Researcher: The target is a DUF1801 domain-containing protein from the Terrabacteria group.

Target sequence: MRSTAATVDEYLDTVPADRRAVLAQLRQLCLEYLTGYDEAMTYGMPGYSRNGTLEVGFNSQKHYVSLYILNKDVLDKHRQRFTDAGKGCIRYKKPEDIDFSVVVRILRDTVTSDATMCP

Starting nanobody, numbered sequentially along the chain: EVQLLESGGGLVQPGGSLRLSCAASGRDFDLYYLGWFRQAPGKGREFVATIGWNPRFIYYGDSVKGRFTISRDNSKNTAYLQMNSLRAEDTAVYYCAAKDVTHLGSPNEENYAYWGQGTQVTVSS

Modeller: Every structure and effect on binding here is a computed prediction, not a measurement.

Researcher: What happens when the binder takes Asp28Glu, Leu31Lys, Tyr33Phe and Asn54Asp together?

Modeller: Predicted affinity is far lower, with no reliable pose. In the parent sequence, CDR1's Asp28 forms a salt bridge with target Arg105, and Leu31 rests against target Ser101 and Val104. Binder Tyr33 and CDR2's Asn54 both hydrogen-bond to target Glu32. Phenylalanine lacks the hydroxyl for that bond, and aspartate may repel the glutamate, but no single edit can be blamed.

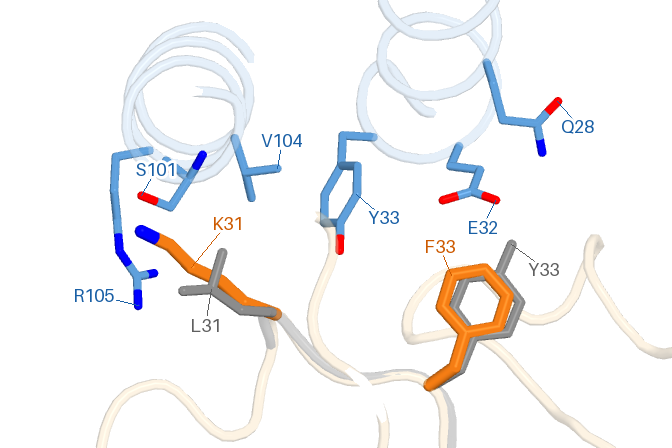
Leu31Lys and Tyr33Phe laid onto the parent pose near target Glu32, Ser101 and Val104, with old side chains gray, new ones orange and target residues blue. These views use one predicted model apiece and draw its polar contacts as dashes; the description keeps to bonds found in a majority of the models.

Researcher: How about Trp53Val, Phe57Asn, Thr102Val and Leu104Tyr?

Modeller: This variant ranks far worse and cannot be placed with confidence. In CDR2, Trp53 lies against target Tyr33 and Arg108, and Phe57 against target Leu31 and Glu32. In CDR3, Thr102 meets target Phe100, and Leu104 meets target Gln25. Removing both CDR2 rings plausibly costs packing surface, though the CDR3 edits may contribute.

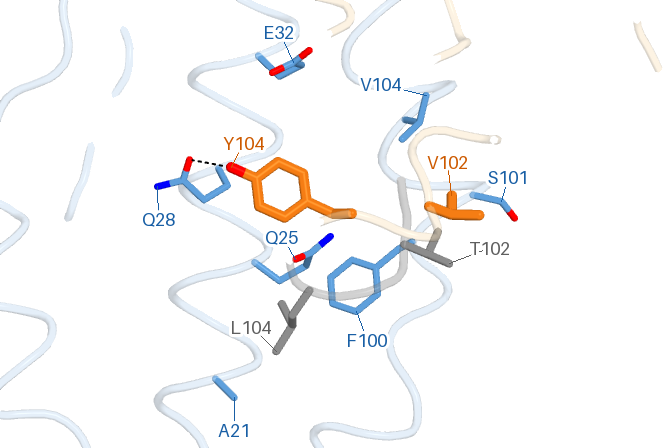
Thr102Val and Leu104Tyr near target Gln25, Gln28 and Phe100.

Researcher: And Trp53Glu with Leu104Ser?

Modeller: Predicted binding is much weaker, and no dependable pose emerges. Glutamate could in principle pair with target Arg108, but it lacks tryptophan's broad face for covering target Tyr33. Serine also offers less surface to target Gln25. Either loss could matter.

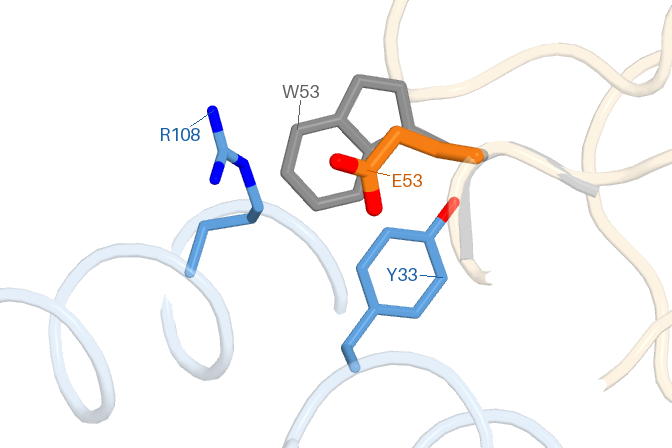
Trp53Glu laid onto the parent pose beside target Tyr33 and Arg108.

Researcher: What do Val101Pro and Ser106Thr do in CDR3?

Modeller: Predicted affinity decreases, and the pose becomes uncertain. Binder Val101 touches target Leu29 and hydrogen-bonds through its backbone to target Gln25, while Ser106 has no consistent contact. Proline lacks a backbone NH and restricts the loop, which may be the problem, although it is not tested alone.

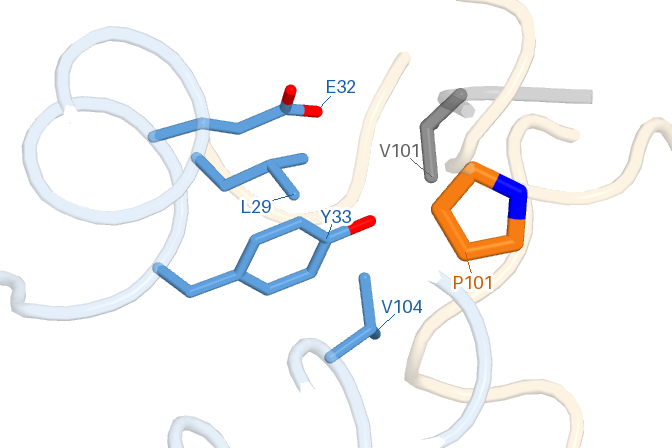
Val101Pro near target Leu29, Glu32, Tyr33 and Val104.

Researcher: What about Thr102Ala?

Modeller: It ranks about the same, and the parent sequence stays. Threonine sits against target Phe100, whereas alanine only grazes that ring and target Ser101. Threonine's hydroxyl and packing therefore seem to add little.

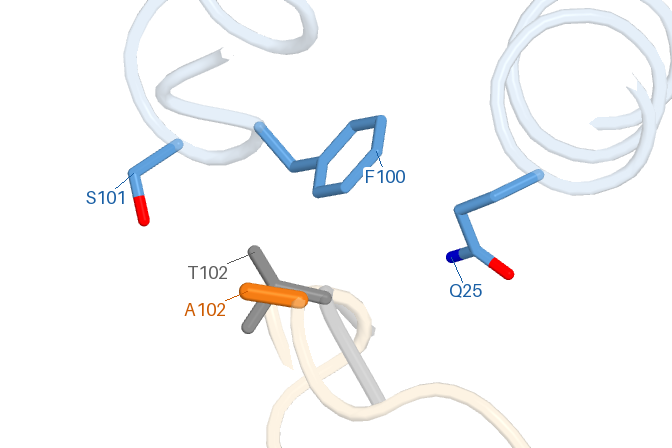
Thr102Ala beside target Gln25, Phe100 and Ser101.

Researcher: How does Tyr33Arg in the binder's CDR1 fare?

Modeller: Predicted affinity is higher, and this variant becomes the parent sequence. The tyrosine's hydrogen bond and packing with target Glu32 give way to a salt bridge. Arginine can donate hydrogen bonds while also complementing the carboxylate's charge, which likely explains the gain.

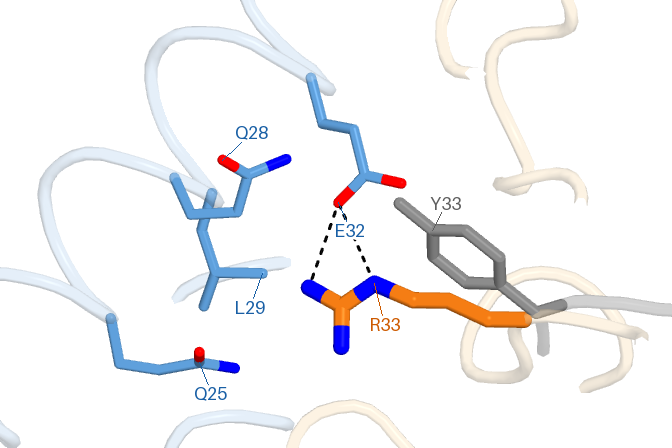
Tyr33Arg near target Gln25, Gln28, Leu29 and Glu32.

Researcher: What if Arg33Ser is combined with Val101Pro?

Modeller: The variant is far inferior by the score and has no trustworthy pose. Serine is short and neutral, so it cannot keep the salt bridge to target Glu32. Proline again threatens the backbone bond to target Gln25, and the two effects cannot be separated.

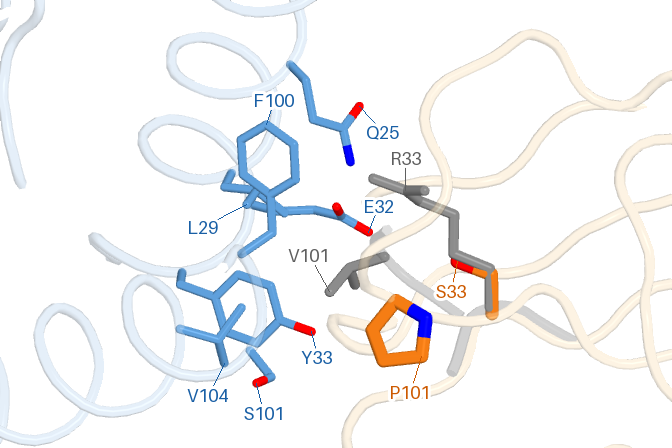
Arg33Ser and Val101Pro laid onto the parent pose near target Gln25, Leu29 and Glu32.

Researcher: And two tyrosines, Phe57Tyr and Val101Tyr?

Modeller: Predicted binding is weaker, with the placement unresolved. One edit adds a hydroxyl to the ring lying on target Leu31 and Glu32. The other puts a large ring where valine fits against target Leu29. Crowding is possible, but without a pose that remains a guess.

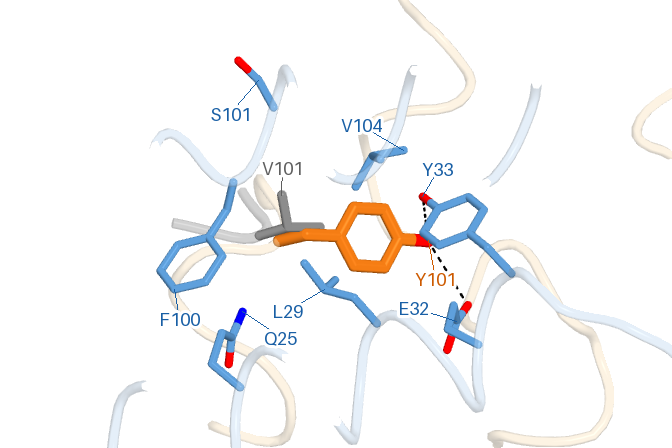
Val101Tyr among target Gln25, Leu29, Glu32 and Tyr33.

Researcher: What does Leu104Phe do alone?

Modeller: Predicted affinity is essentially unchanged, so the edit is not kept. In this parent sequence, leucine contacts target Ala21, Gln25 and Phe100. Phenylalanine keeps Gln25 and Phe100 and trades Ala21 for Gln28 and Leu29. Binder Asp28 gains packing against target Arg105, but Val101 loses its backbone bond to target Gln25. The gains and losses may cancel.

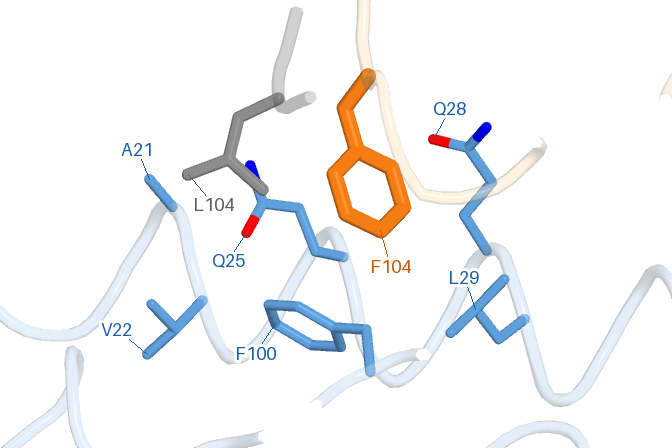
Leu104Phe near target Ala21, Gln25, Gln28, Leu29 and Phe100.

Researcher: How about Asp30Gly in CDR1?

Modeller: That ranks worse. Asp30 forms salt bridges with target Arg105 and Arg108, and its backbone hydrogen-bonds to target Tyr33. Glycine keeps the backbone bond and adds another to Arg108, while binder Asp28 switches from Arg105 to Arg108. That rearrangement apparently cannot make up for the missing carboxylate.

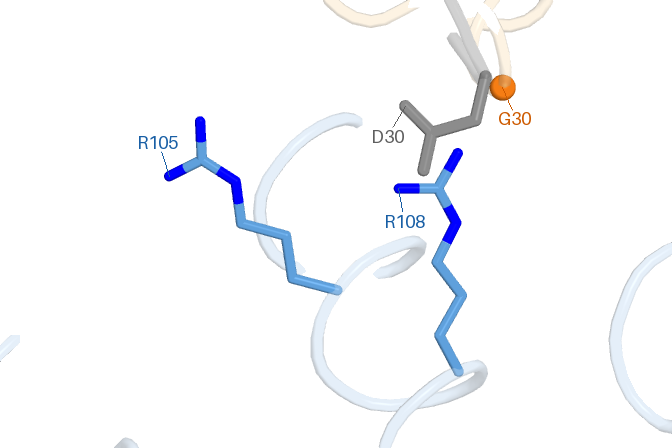
Asp30Gly beside target Arg105 and Arg108.

Researcher: What comes of Trp53Met with Asn54Trp?

Modeller: Predicted affinity decreases sharply, leaving no credible pose. Flexible methionine replaces the flat ring against target Tyr33 and Arg108. Bulky tryptophan replaces the small amide bonded to target Glu32's backbone. A neighboring tryptophan does not appear to compensate, though either edit could be responsible.

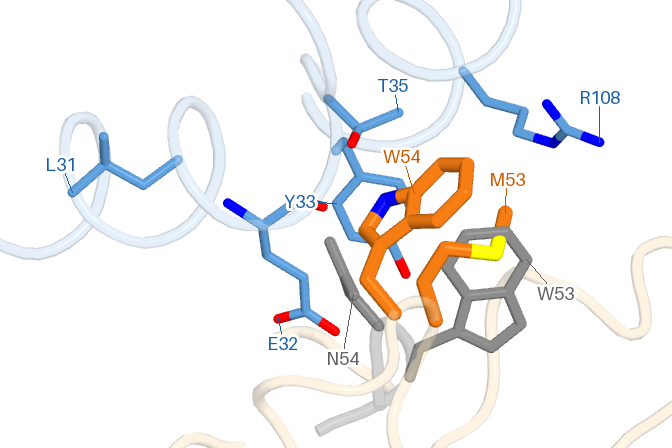
Trp53Met and Asn54Trp near target Leu31, Glu32, Tyr33, Thr35 and Arg108.

Researcher: And Asn54Ile by itself?

Modeller: Predicted binding is far weaker, and this edit alone leaves the pose in doubt. Isoleucine is branched and nonpolar, so it cannot reproduce asparagine's hydrogen bond to target Glu32's backbone. The site seems to need a compact, neutral hydrogen-bond donor, which also fits the results with aspartate and tryptophan.

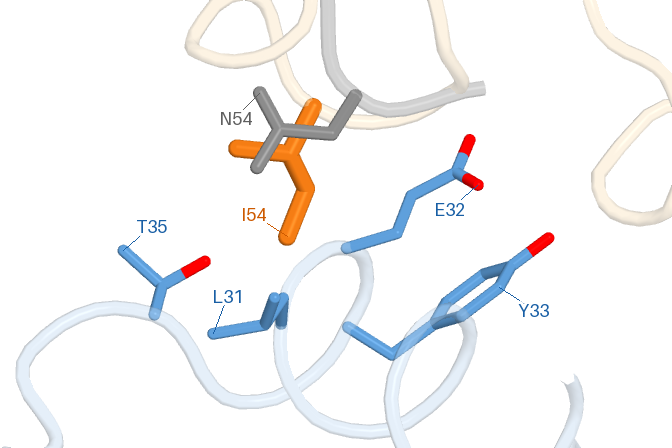
Asn54Ile near target Leu31, Glu32, Tyr33 and Thr35.

Researcher: What about Asp30Ser, Phe57Ile, Val101Ala and Leu104Phe together?

Modeller: The combination is inferior by the score. Ser30 hydrogen-bonds to target Arg108 but cannot form salt bridges. Ile57 only brushes target Glu32, and Ala101 leaves target Gln25 and Leu29 for Tyr33. Phe104 packs as it does when introduced alone. Elsewhere, binder Leu31 loses target Ser101, Trp53 loses target Arg108, and Asn54 loses its bond to target Glu32, suggesting a general loosening.

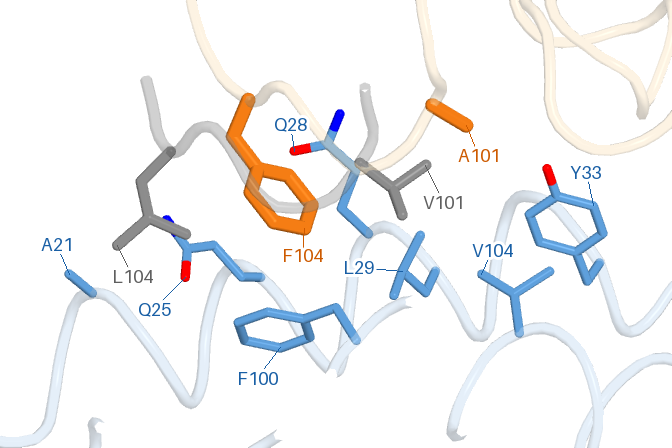
Val101Ala and Leu104Phe near target Gln25, Leu29, Tyr33 and Phe100.

Researcher: How do Leu31His and Thr102Leu fare?

Modeller: Predicted affinity increases, and both edits enter the parent sequence. His31 keeps leucine's contacts with target Ser101 and Val104. Leu102 reaches beyond target Phe100 to Gln25, Gln28 and Leu29. Binder Arg33 and Trp53 gain packing against target Glu32, and Asn54's side-chain bond moves to target Leu31's backbone. Val101 and Leu104 lose their links to target Gln25. Fuller hydrophobic packing at 102 is a plausible cause, but neither edit is isolated.

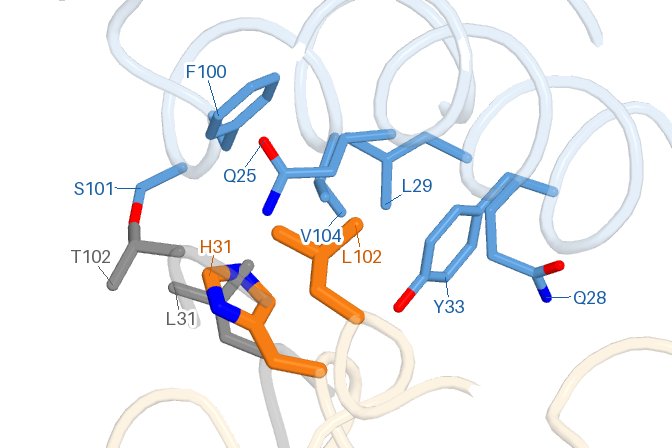
Leu31His and Thr102Leu near target Leu29, Phe100, Ser101 and Val104.

Researcher: What does Asp30Thr do?

Modeller: It ranks far worse, and no convincing pose remains. Here Asp30 forms a salt bridge with target Arg108 and a backbone bond to target Tyr33. Threonine removes the charge, as glycine and serine do, and its branching may also disturb CDR1.

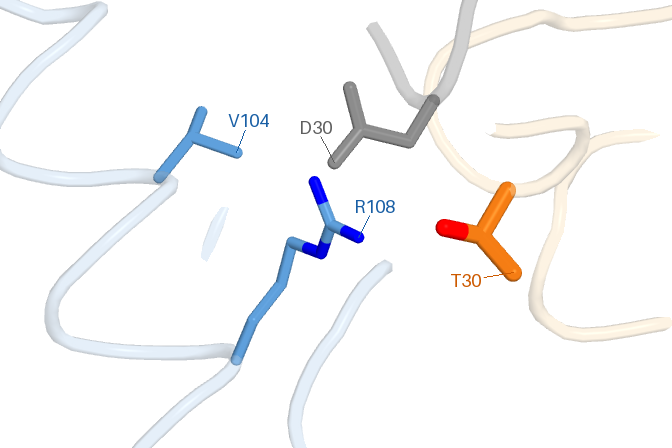
Asp30Thr near target Val104 and Arg108.

Researcher: And Tyr32Ser in the binder's CDR1?

Modeller: Predicted affinity is much lower, with no settled pose. Binder Tyr32 makes only glancing contact with target Tyr33, so direct contacts do not explain this. Its ring may support the shape of the binding loops.

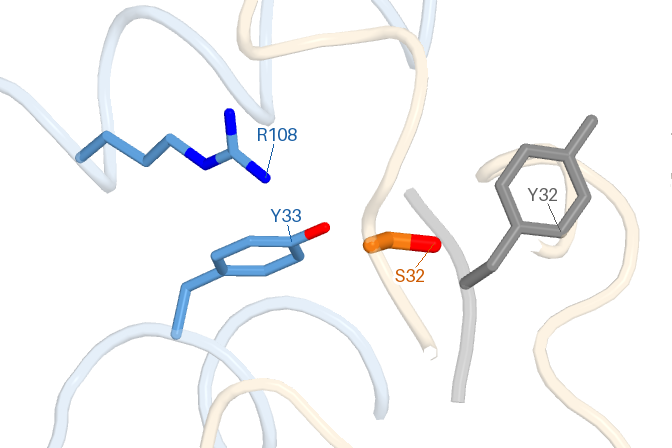
Tyr32Ser near target Tyr33 and Arg108.

Researcher: What happens with Phe29Gly and Leu104Phe?

Modeller: Predicted binding is weaker. Binder position 29, in CDR1, has no lasting target contact with either residue. Phe104 extends leucine's contact with target Gln28 to Gln25, Leu29 and Phe100. Val101 gains target Leu29, and Leu102 trades target Gln25 for Ser101. Arg33 loses packing against target Glu32, and Asn54's bonding to that residue changes. Since Leu104Phe alone is neutral in an earlier parent sequence, a more flexible CDR1 is one possible cause.

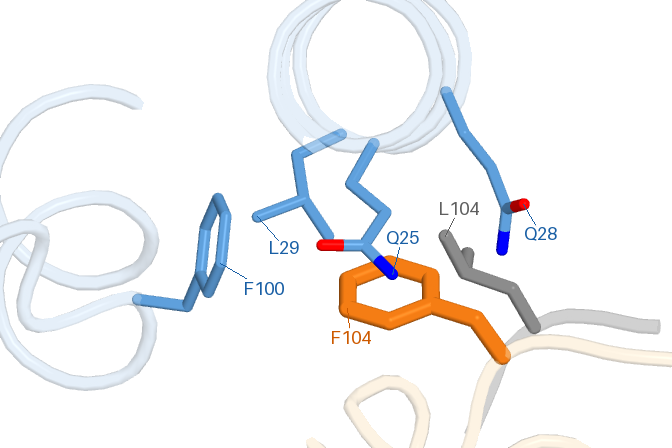
Leu104Phe near target Gln25, Gln28, Leu29 and Phe100, with the parent binder laid onto the new pose.

Researcher: And Phe29Gly, Lys99Leu, His103Ser and Leu104Phe together?

Modeller: This variant is superior by the score and becomes the parent sequence. Phe104 again spreads across target Gln25, Gln28, Leu29 and Phe100. Leu102 again trades target Gln25 for Ser101, and Val101 loses target Tyr33. Binder positions 29, 99 and 103 have no persistent target contacts before or after. Only Lys99Leu and His103Ser distinguish this from the previous variant, so one or both account for the reversal. Contacts do not explain it, though they might act through CDR3's shape.

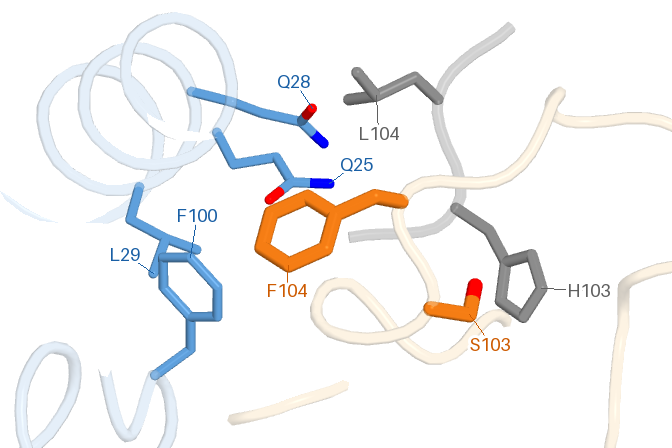
His103Ser and Leu104Phe with target Gln25, Gln28, Leu29 and Phe100, the parent binder being laid onto the new pose.

Researcher: Which design is best overall?

Modeller: That last variant, which carries Phe29Gly, Leu31His, Tyr33Arg, Lys99Leu, Thr102Leu, His103Ser and Leu104Phe. It ranks far better than the start, and its interface is predicted with confidence.

Final sequence: EVQLLESGGGLVQPGGSLRLSCAASGRDGDHYRLGWFRQAPGKGREFVATIGWNPRFIYYGDSVKGRFTISRDNSKNTAYLQMNSLRAEDTAVYYCAALDVLSFGSPNEENYAYWGQGTQVTVSS

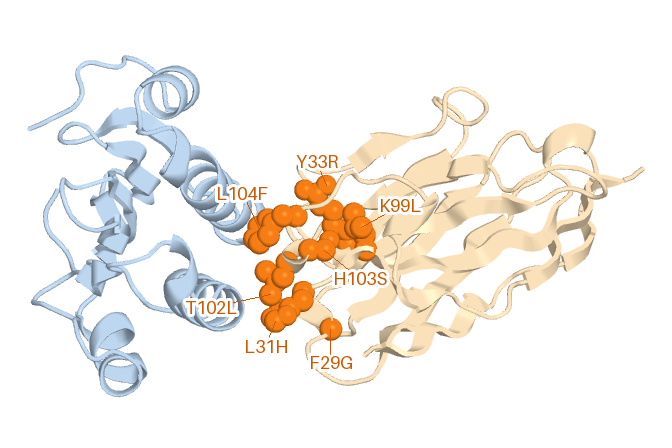
The whole final complex, with the target pale blue, the binder pale orange and side chains that differ from the start as orange spheres.

Researcher: What does this target want from a binder?

Modeller: The predictions favor charge pairing and close packing across a mostly helical surface. Target Glu32 is central: binder Arg33 supplies a positive partner, while Trp53, Asn54, Phe57 and Val101 pack around it. Target Arg105 and Arg108 favor acidic partners, especially Asp30, with Asp28 alongside.

In CDR2, they favor a small neutral amide at 54 to bond with the target's backbone. Every variant replacing Trp53 or Phe57 ranks worse, although always with other edits present. In CDR3, the best design covers target Leu29 and Phe100 with hydrophobic Leu102 and Phe104, and in CDR1 it sets His31 against target Ser101 and Val104. None of those three shows a benefit in isolation.

The predictions argue against neutralizing Asp30, making position 54 hydrophobic or shrinking binder Tyr32, and less certainly against proline or tyrosine at 101. They also suggest that residues with little or no target contact can decide how a design ranks.